User: The target is an archaeal Roadblock/LAMTOR2 domain-containing protein. Its site spans helical residues from Glu40 to Glu59 and loop residues Arg24 to Ala27 and Arg84, as numbered in the sequence below.

Target: MTLVEMVRALRDATKAEAAAVINRDGAVVAADLPPSVSQETFSIMCAAILGAGMTASTELRHAAPHRVVLESEDATVLILEVGRRAMLVLVVPPERHSAELDAIVARFVQAAARELD

Starting binder, a 93-residue helical minibinder: SDPGVDQIKVGIRSVKLNIRWAKNGEATKAKLQKGLAFGKFHFKLHTKLYKRQAAEMDKGDKEEVAIVAEQKALLKELKALIKELAKLIKKTP

The two are predicted to dock like this:
Amino acid sequence: MTLVEMVRALRDATKAEAAAVINRDGAVVAADLPPSVSQETFSIMCAAILGAGMTASTELRHAAPHRVVLESEDATVLILEVGRRAMLVLVVPPERHSAELDAIVARFVQAAARELD
Amino acid sequence: SDPGVDQIKVGIRSVKLNIRWAKNGEATKAKLQKGLAFGKFHFKLHTKLYKRQAAEMDKGDKEEVAIVAEQKALLKELKALIKELAKLIKKTP
Repeated sequence: MTLVEMVRALRDATKAEAAAVINRDGAVVAADLPPSVSQETFSIMCAAILGAGMTASTELRHAAPHRVVLESEDATVLILEVGRRAMLVLVVPPERHSAELDAIVARFVQAAARELD
Repeated sequence: SDPGVDQIKVGIRSVKLNIRWAKNGEATKAKLQKGLAFGKFHFKLHTKLYKRQAAEMDKGDKEEVAIVAEQKALLKELKALIKELAKLIKKTP
């Protein structure tokens, strides 16, 4: 199964609004995004968000974050490290962020990391 | 991958995208000004982090020296792109 197919399957399984695997330098690896979303803008900004989180944690002399979560009134954005060079970005309605979703995402992250290594 | 190198590349991609928008008339002046502000902030932040990493590196470690050199080169590129975007914004109605 290709990484693109894995991303599509993840979006379907989680009923996510958007799903993407992005390199930490802002390049898109695989994406399944609504047509209205600028893939380039979205990927660049998500990579910047993860980098800012890592920088803030380093200033506190803490480990890099396991994930970054953006919570707004109509969406939850999950940004999770995938291997050493990438991240998963998943956008879901806030009520859908559950332990079950986290389990699905964890399995995806492990499988995607193997594909990228 | 080095997080500093990755983040300077993020800045470069962002500024390049705004330059493309400016040249093609694909964004408002206000949107381009926000993109310029992000680029400048990103440049200032990562210049400070680069200087700290360069001061702390083990000069005998070839990998660390190469990483710091790459950050320096990428920051120079980012600075030039920021200047180019600023010029294009002045020409935007």

Expert: All structures and binding changes here are computed by a model, not measured. Each design edits the binder and is compared with the reference, the best design so far.

User: Could Asp6Asn with Arg13Gln cost the binder some predicted grip?

Expert: Yes, the modelled grip loosens. In helix 1, Asn6 keeps the old contacts. Gln13 still hydrogen-bonds to the target's Asp25 backbone, but loses arginine's salt bridge to that residue and its packing on Gly26 and Ala27. This acidic spot probably prefers a long, positive side chain.

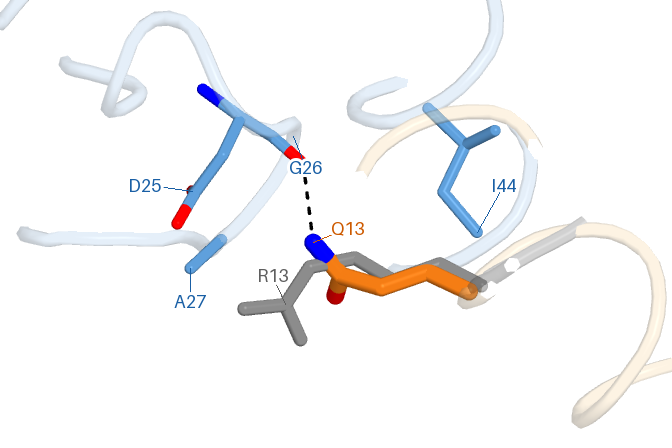
Arg13Gln beside target Asp25, Gly26, Ala27 and Ile44, with the old side chain gray, the new orange and the target's residues blue. Each close-up shows one of several predicted models, with close polar atoms joined by dashes; the text goes by what most predictions agree on, which may be fewer bonds.

User: Tell me whether Gln7Phe, Lys9Trp and Arg52Asn leave predicted binding better or worse.

Expert: Worse. Phe7 packs on target Ala48, Gly51 and Ala52 but cannot make glutamine's hydrogen bond to the Ala47 backbone. Trp9 meets target Asp25 without lysine's charge, and Asn52, in helix 2, loses the salt bridge to target Glu59. Added bulk apparently fails to replace these polar interactions.

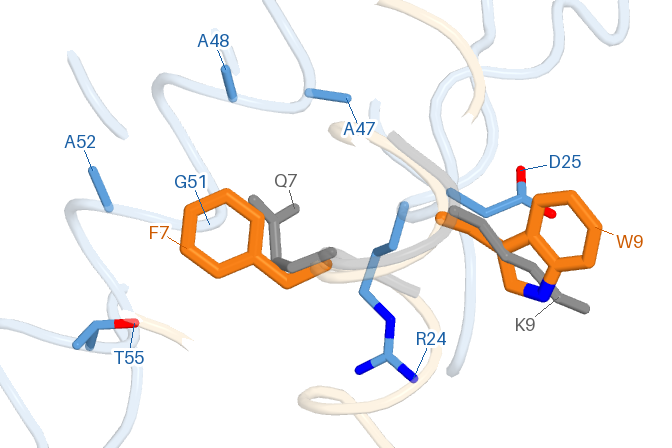
Gln7Phe and Lys9Trp near target Asp25, Ala47, Ala48 and Gly51.

User: Would Val10Asn with Arg52Lys disrupt binding in the model?

Expert: Yes, predicted binding suffers. Asn10 gains a hydrogen bond to the target's Ile44 backbone but leaves Ala48, putting a polar group on a greasy patch. Lys52, though still positive, only grazes target Glu59. Either could be responsible.

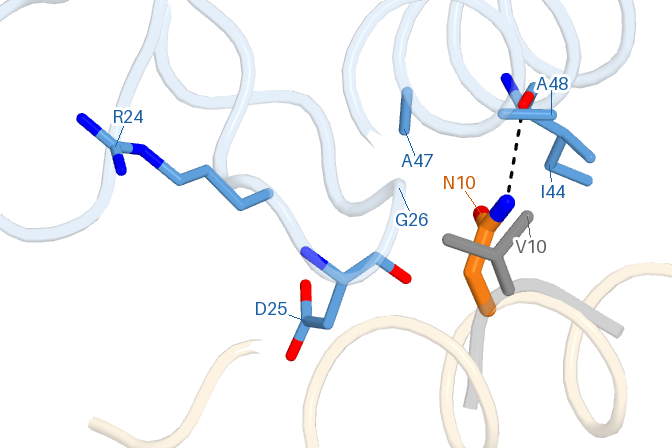
Val10Asn near target Asp25, Ile44 and Ala48.

User: Up, down or flat: where do Asp6Ser and Arg13Ile send predicted binding?

Expert: Sharply down. The model cannot place this binder reliably, so its new contacts are unknown. Isoleucine cannot form arginine's salt bridge with target Asp25, a plausible cause, though Ser6 may contribute.

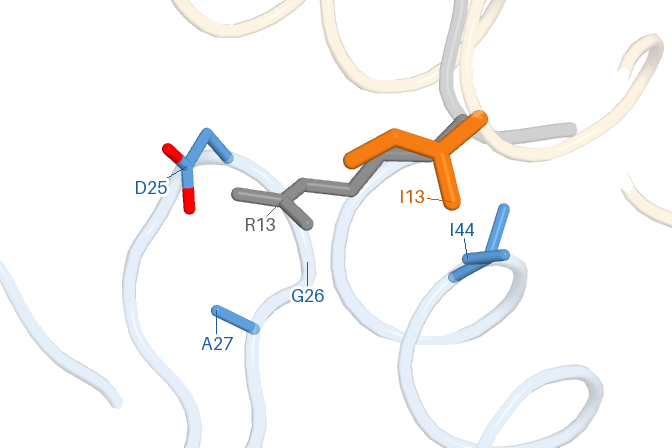
Arg13Ile with target Asp25, Gly26, Ala27 and Ile44.

User: Is the Leu17Tyr, Trp21Tyr variant predicted to bind more strongly?

Expert: Yes, stronger in the model, and it becomes the reference. Further along helix 1, Tyr17 keeps leucine's contact with target Glu40 and also reaches Ile44. Trp21 only brushed target Thr41, whereas Tyr21 hydrogen-bonds to Glu40. The binder's Ser14 and Phe38 also settle against Ile44, although Val10 leaves target Ala48. Tyrosine's ring and hydroxyl seem suited to this partly greasy, partly acidic surface.

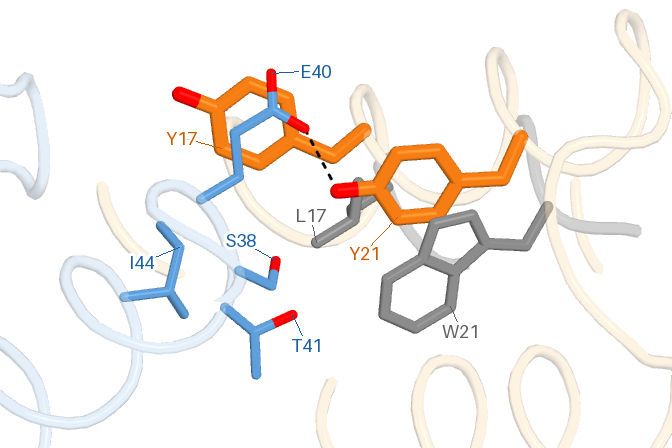
Leu17Tyr and Trp21Tyr near target Glu40, Thr41 and Ile44.

User: Could Phe38Val and Leu49Ser weaken the modelled grip?

Expert: Yes, the predicted grip loosens greatly. From helix 2, Phe38 covers target Ile44, Met45 and Ala48, and Leu49 rests on Thr55. Neither smaller replacement keeps a steady contact, probably leaving nonpolar surface uncovered.

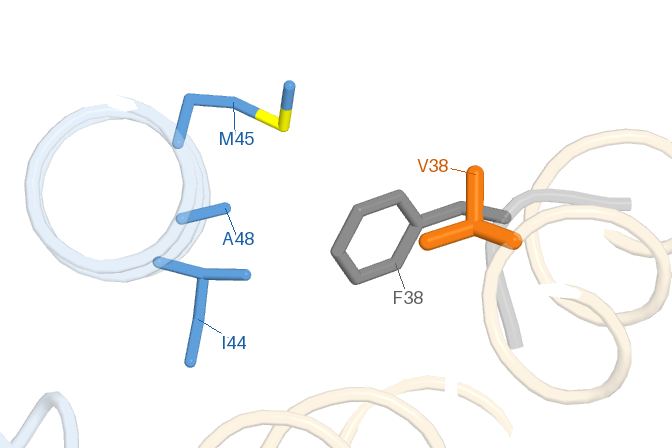
Phe38Val opposite target Ile44, Met45 and Ala48.

User: Do Val5Glu, Tyr17Leu and Ala73Lys leave predicted binding better or worse?

Expert: Worse. Positions 5 and 73, in helices 1 and 3, make no steady target contact before or after. Leu17 touches target Glu40 and Thr41 but misses Ile44. Binder Ser14 and Phe38 also leave Ile44, and Tyr21 loses its hydrogen bond, suggesting that Tyr17 supports its neighbours.

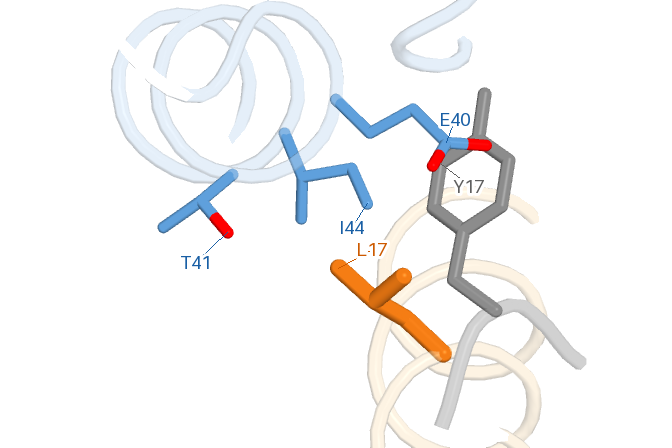
Tyr17Leu near target Glu40, Thr41 and Ile44.

User: Would Pro3Val and His46Arg disrupt predicted binding?

Expert: No, modelled binding looks undisturbed, and the reference stays. Val3, early in helix 1, rests on target Met54 as proline does. In helix 2, Arg46 hydrogen-bonds to target Thr55 where histidine had no steady contact, but binder Leu49 leaves Thr55. The gain and loss may cancel.

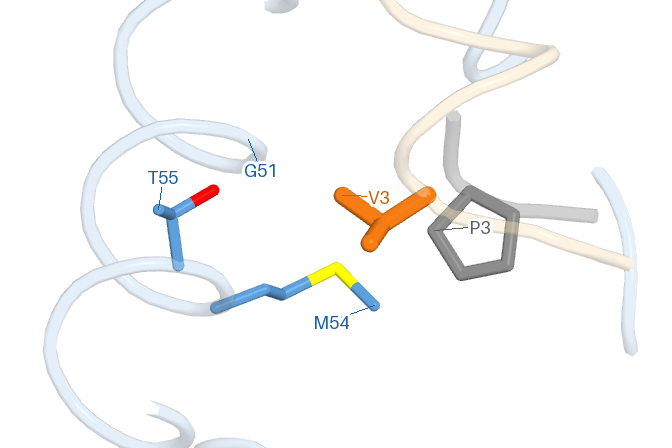
Pro3Val near target Gly51, Met54 and Thr55.

User: Up, down or flat for predicted binding with Pro3Leu, Tyr21Phe and His42Met?

Expert: Down. Leu3 still meets target Met54, but Phe21 lacks the hydroxyl that bonds to Glu40, a likely cost. In helix 2, Met42 loses histidine's faint touch on target Ala48, and Leu49 slips off target Thr55.

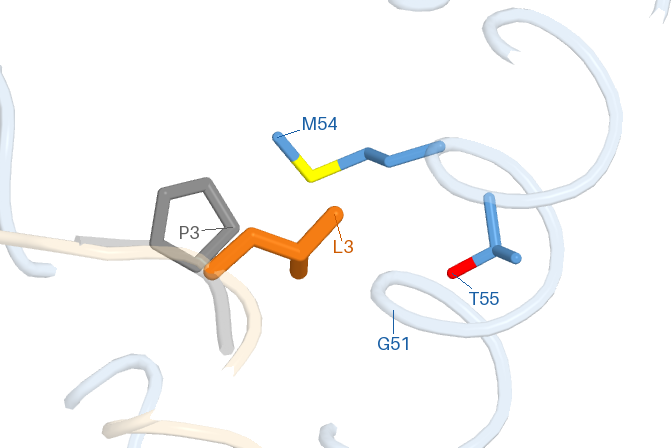
Pro3Leu near target Gly51, Met54 and Thr55.

User: Is the Asp6Ser, Arg52Gly variant a stronger binder in the model?

Expert: No, it is predicted to be weaker. Ser6 still touches target Arg24, but without aspartate's complementary charge. Gly52 gives up the salt bridge to target Glu59, and glycine may also destabilize the helix.

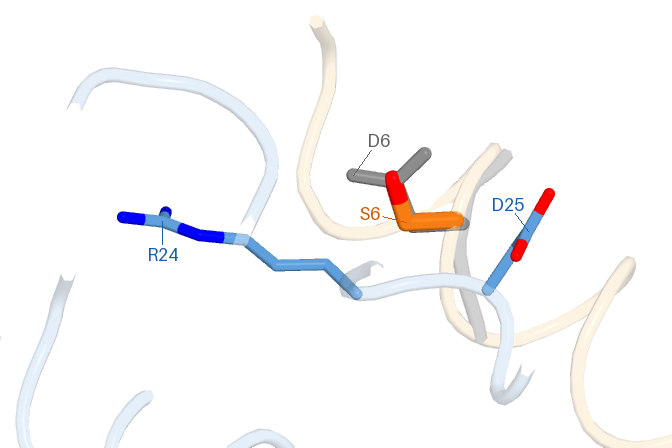
Asp6Ser beside target Arg24 and Asp25.

User: Could Tyr17Glu and Phe38Leu cost some predicted grip?

Expert: Yes, the modelled grip loosens drastically, and no trustworthy bound arrangement emerges. Both edits remove rings from target Ile44, and Glu17 would put a negative charge near target Glu40. These explanations are chemical inference only.

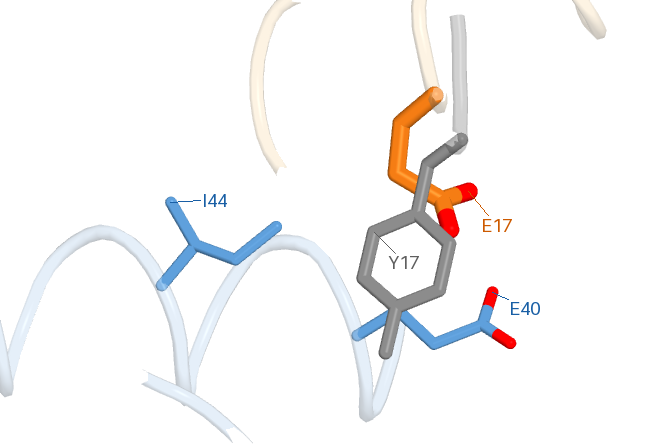
Tyr17Glu with target Glu40 and Ile44.

User: Tell me whether Gln33Glu, His42Lys and His46Arg make predicted binding better or worse.

Expert: Better, and all are carried into the new reference. Within helix 2, position 33 remains without steady target contact, and Lys42 skims target Ala48 as histidine did. Arg46 again bonds to target Thr55 while Leu49 lets go. That same exchange accompanied no gain earlier, so the contacts do not fully explain this one.

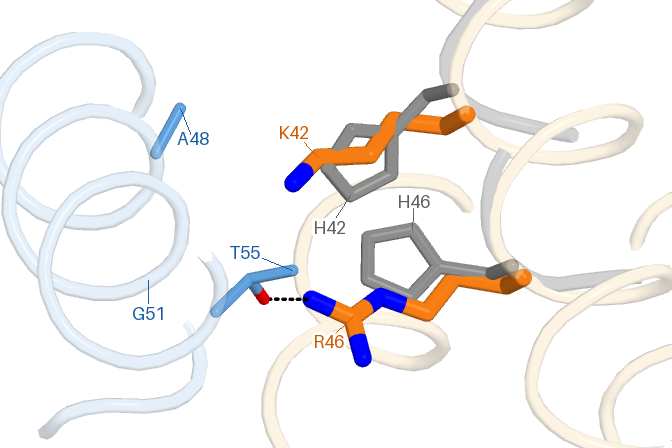
His46Arg and His42Lys near target Ala48, Gly51 and Thr55.

User: Would Ser1Glu, Lys9Arg and Tyr17His disrupt modelled binding?

Expert: Yes, predicted binding is badly disrupted. At the binder's tip, Glu1 touches target Arg85 but loses serine's hydrogen bond to the Arg84 backbone. Arg9 and His17 keep their predecessors' partners, yet binder Val10 and Phe38 leave target Ile44. The smaller, more polar histidine may support that cluster poorly.

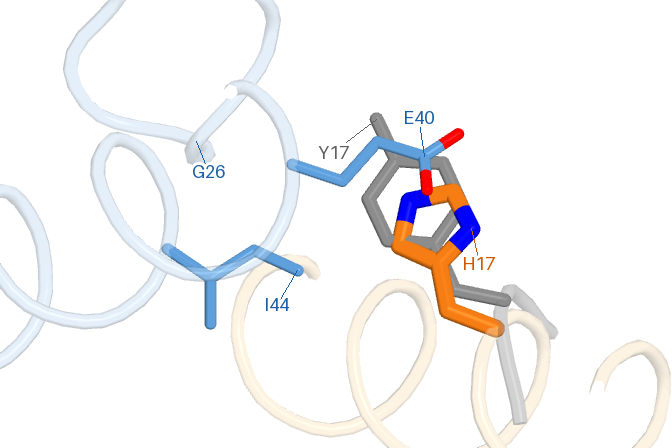
Tyr17His near target Gly26, Glu40 and Ile44.

User: Up, down or flat: how do Pro3Val and Lys44Glu affect predicted binding?

Expert: Up, and both enter the reference. Val3 keeps proline's contact with target Met54, while the binder's position 44, in helix 2, has no steady target contact either way. The contacts leave the gain unexplained, though the charge reversal might affect the binder's own helices.

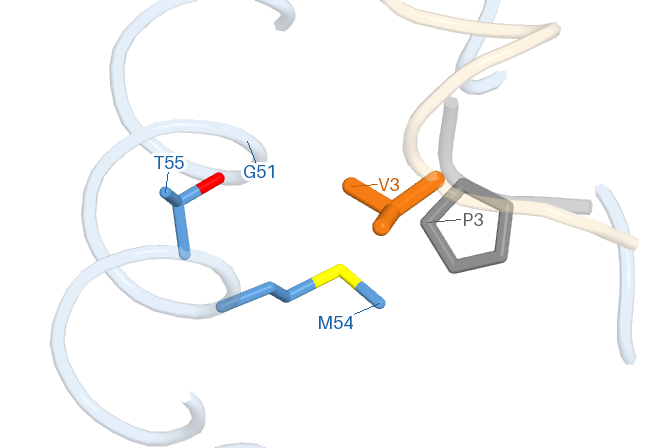
Pro3Val beside target Gly51, Met54 and Thr55.

User: Is the Ser14His, Arg46Lys variant expected to be stronger?

Expert: No, it is weaker in the model. His14, in helix 1, touches target Ile44 as serine does, but binder Phe38 loses Ile44 and Ala48, perhaps through crowding. Lys46 only grazes target Thr55, without arginine's hydrogen bond.

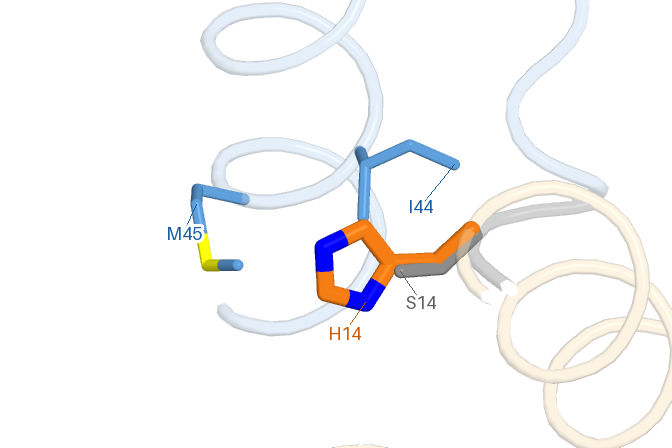
Ser14His near target Ile44 and Met45.

User: Could Ser14Arg with Arg46Thr loosen the predicted grip?

Expert: Yes, the modelled grip loosens. Arg14 keeps serine's contact with target Ile44 but brings a charge to a nonpolar patch. Thr46 seems too short to reach target Thr55, and binder Leu49's return there does not rescue the design.

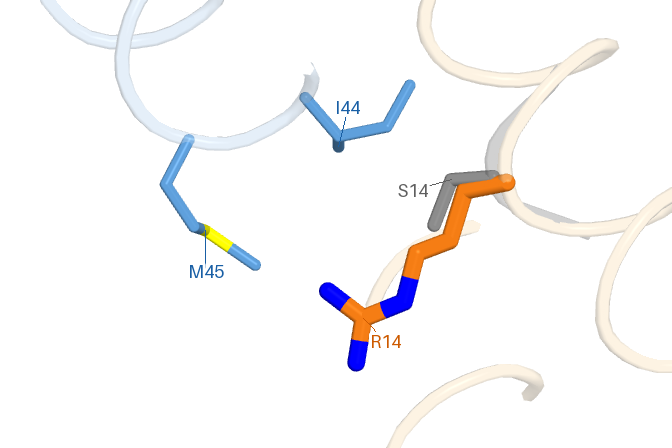
Ser14Arg near target Ile44 and Met45.

User: Do Lys9Tyr and Arg20Lys leave predicted binding better or worse?

Expert: Much worse. Tyr9 still lies against target Asp25 but carries no positive charge. Lys20, in helix 1, scarcely reaches target Glu40, so arginine's salt bridge is lost, and binder Ser14 leaves target Ile44. Weaker pairing with both acidic residues is a plausible cause.

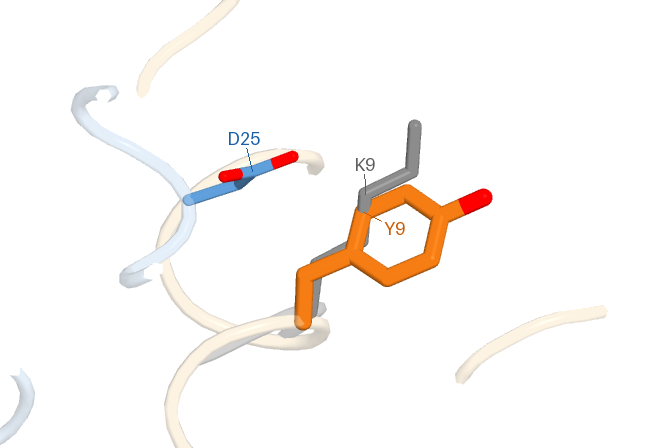
Lys9Tyr beside target Asp25.

User: Which design is best overall?

Expert: The one combining Pro3Val, Leu17Tyr, Trp21Tyr, Gln33Glu, His42Lys, Lys44Glu and His46Arg. It is predicted to bind far better than the starting binder, with a confidently modelled interface.

Its sequence: SDVGVDQIKVGIRSVKYNIRYAKNGEATKAKLEKGLAFGKFKFELRTKLYKRQAAEMDKGDKEEVAIVAEQKALLKELKALIKELAKLIKKTP

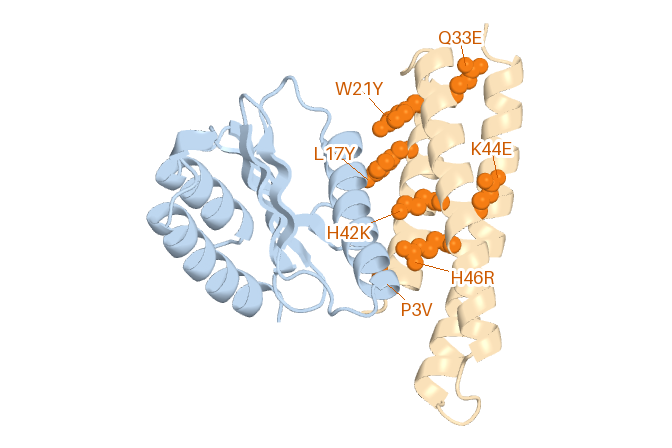
The whole final complex, with the target pale blue, the binder pale orange and side chains that differ from the start as orange spheres.

User: What does this target want from a binder?

Expert: The predictions favor a nonpolar centre with polar anchors around it, though every design combines edits, so individual roles are inferred. The target's Ile44, Met45 and Ala48 patch is best covered by the binder's Phe38 and Tyr17, helped by Val10 and a small Ser14. Binder Val3 supplies a nonpolar partner for target Met54.

Around the centre, they favor arginines at binder positions 13, 20 and 52, pairing with target Asp25, Glu40 and Glu59. Hydrogen bonds run from binder Ser1 and Gln7 to the target's backbone, from Tyr21 to target Glu40, and from Arg46 to target Thr55. Binder Asp6 and Lys9 sit by the oppositely charged target Arg24 and Asp25.

They argue against shrinking the rings at binder positions 17 and 38, enlarging Ser14, placing an acid at 17 or removing Tyr21's hydroxyl. Lysine also looks a poor substitute for arginine at 20, 46 and 52, where it keeps the charge but all but loses the contact.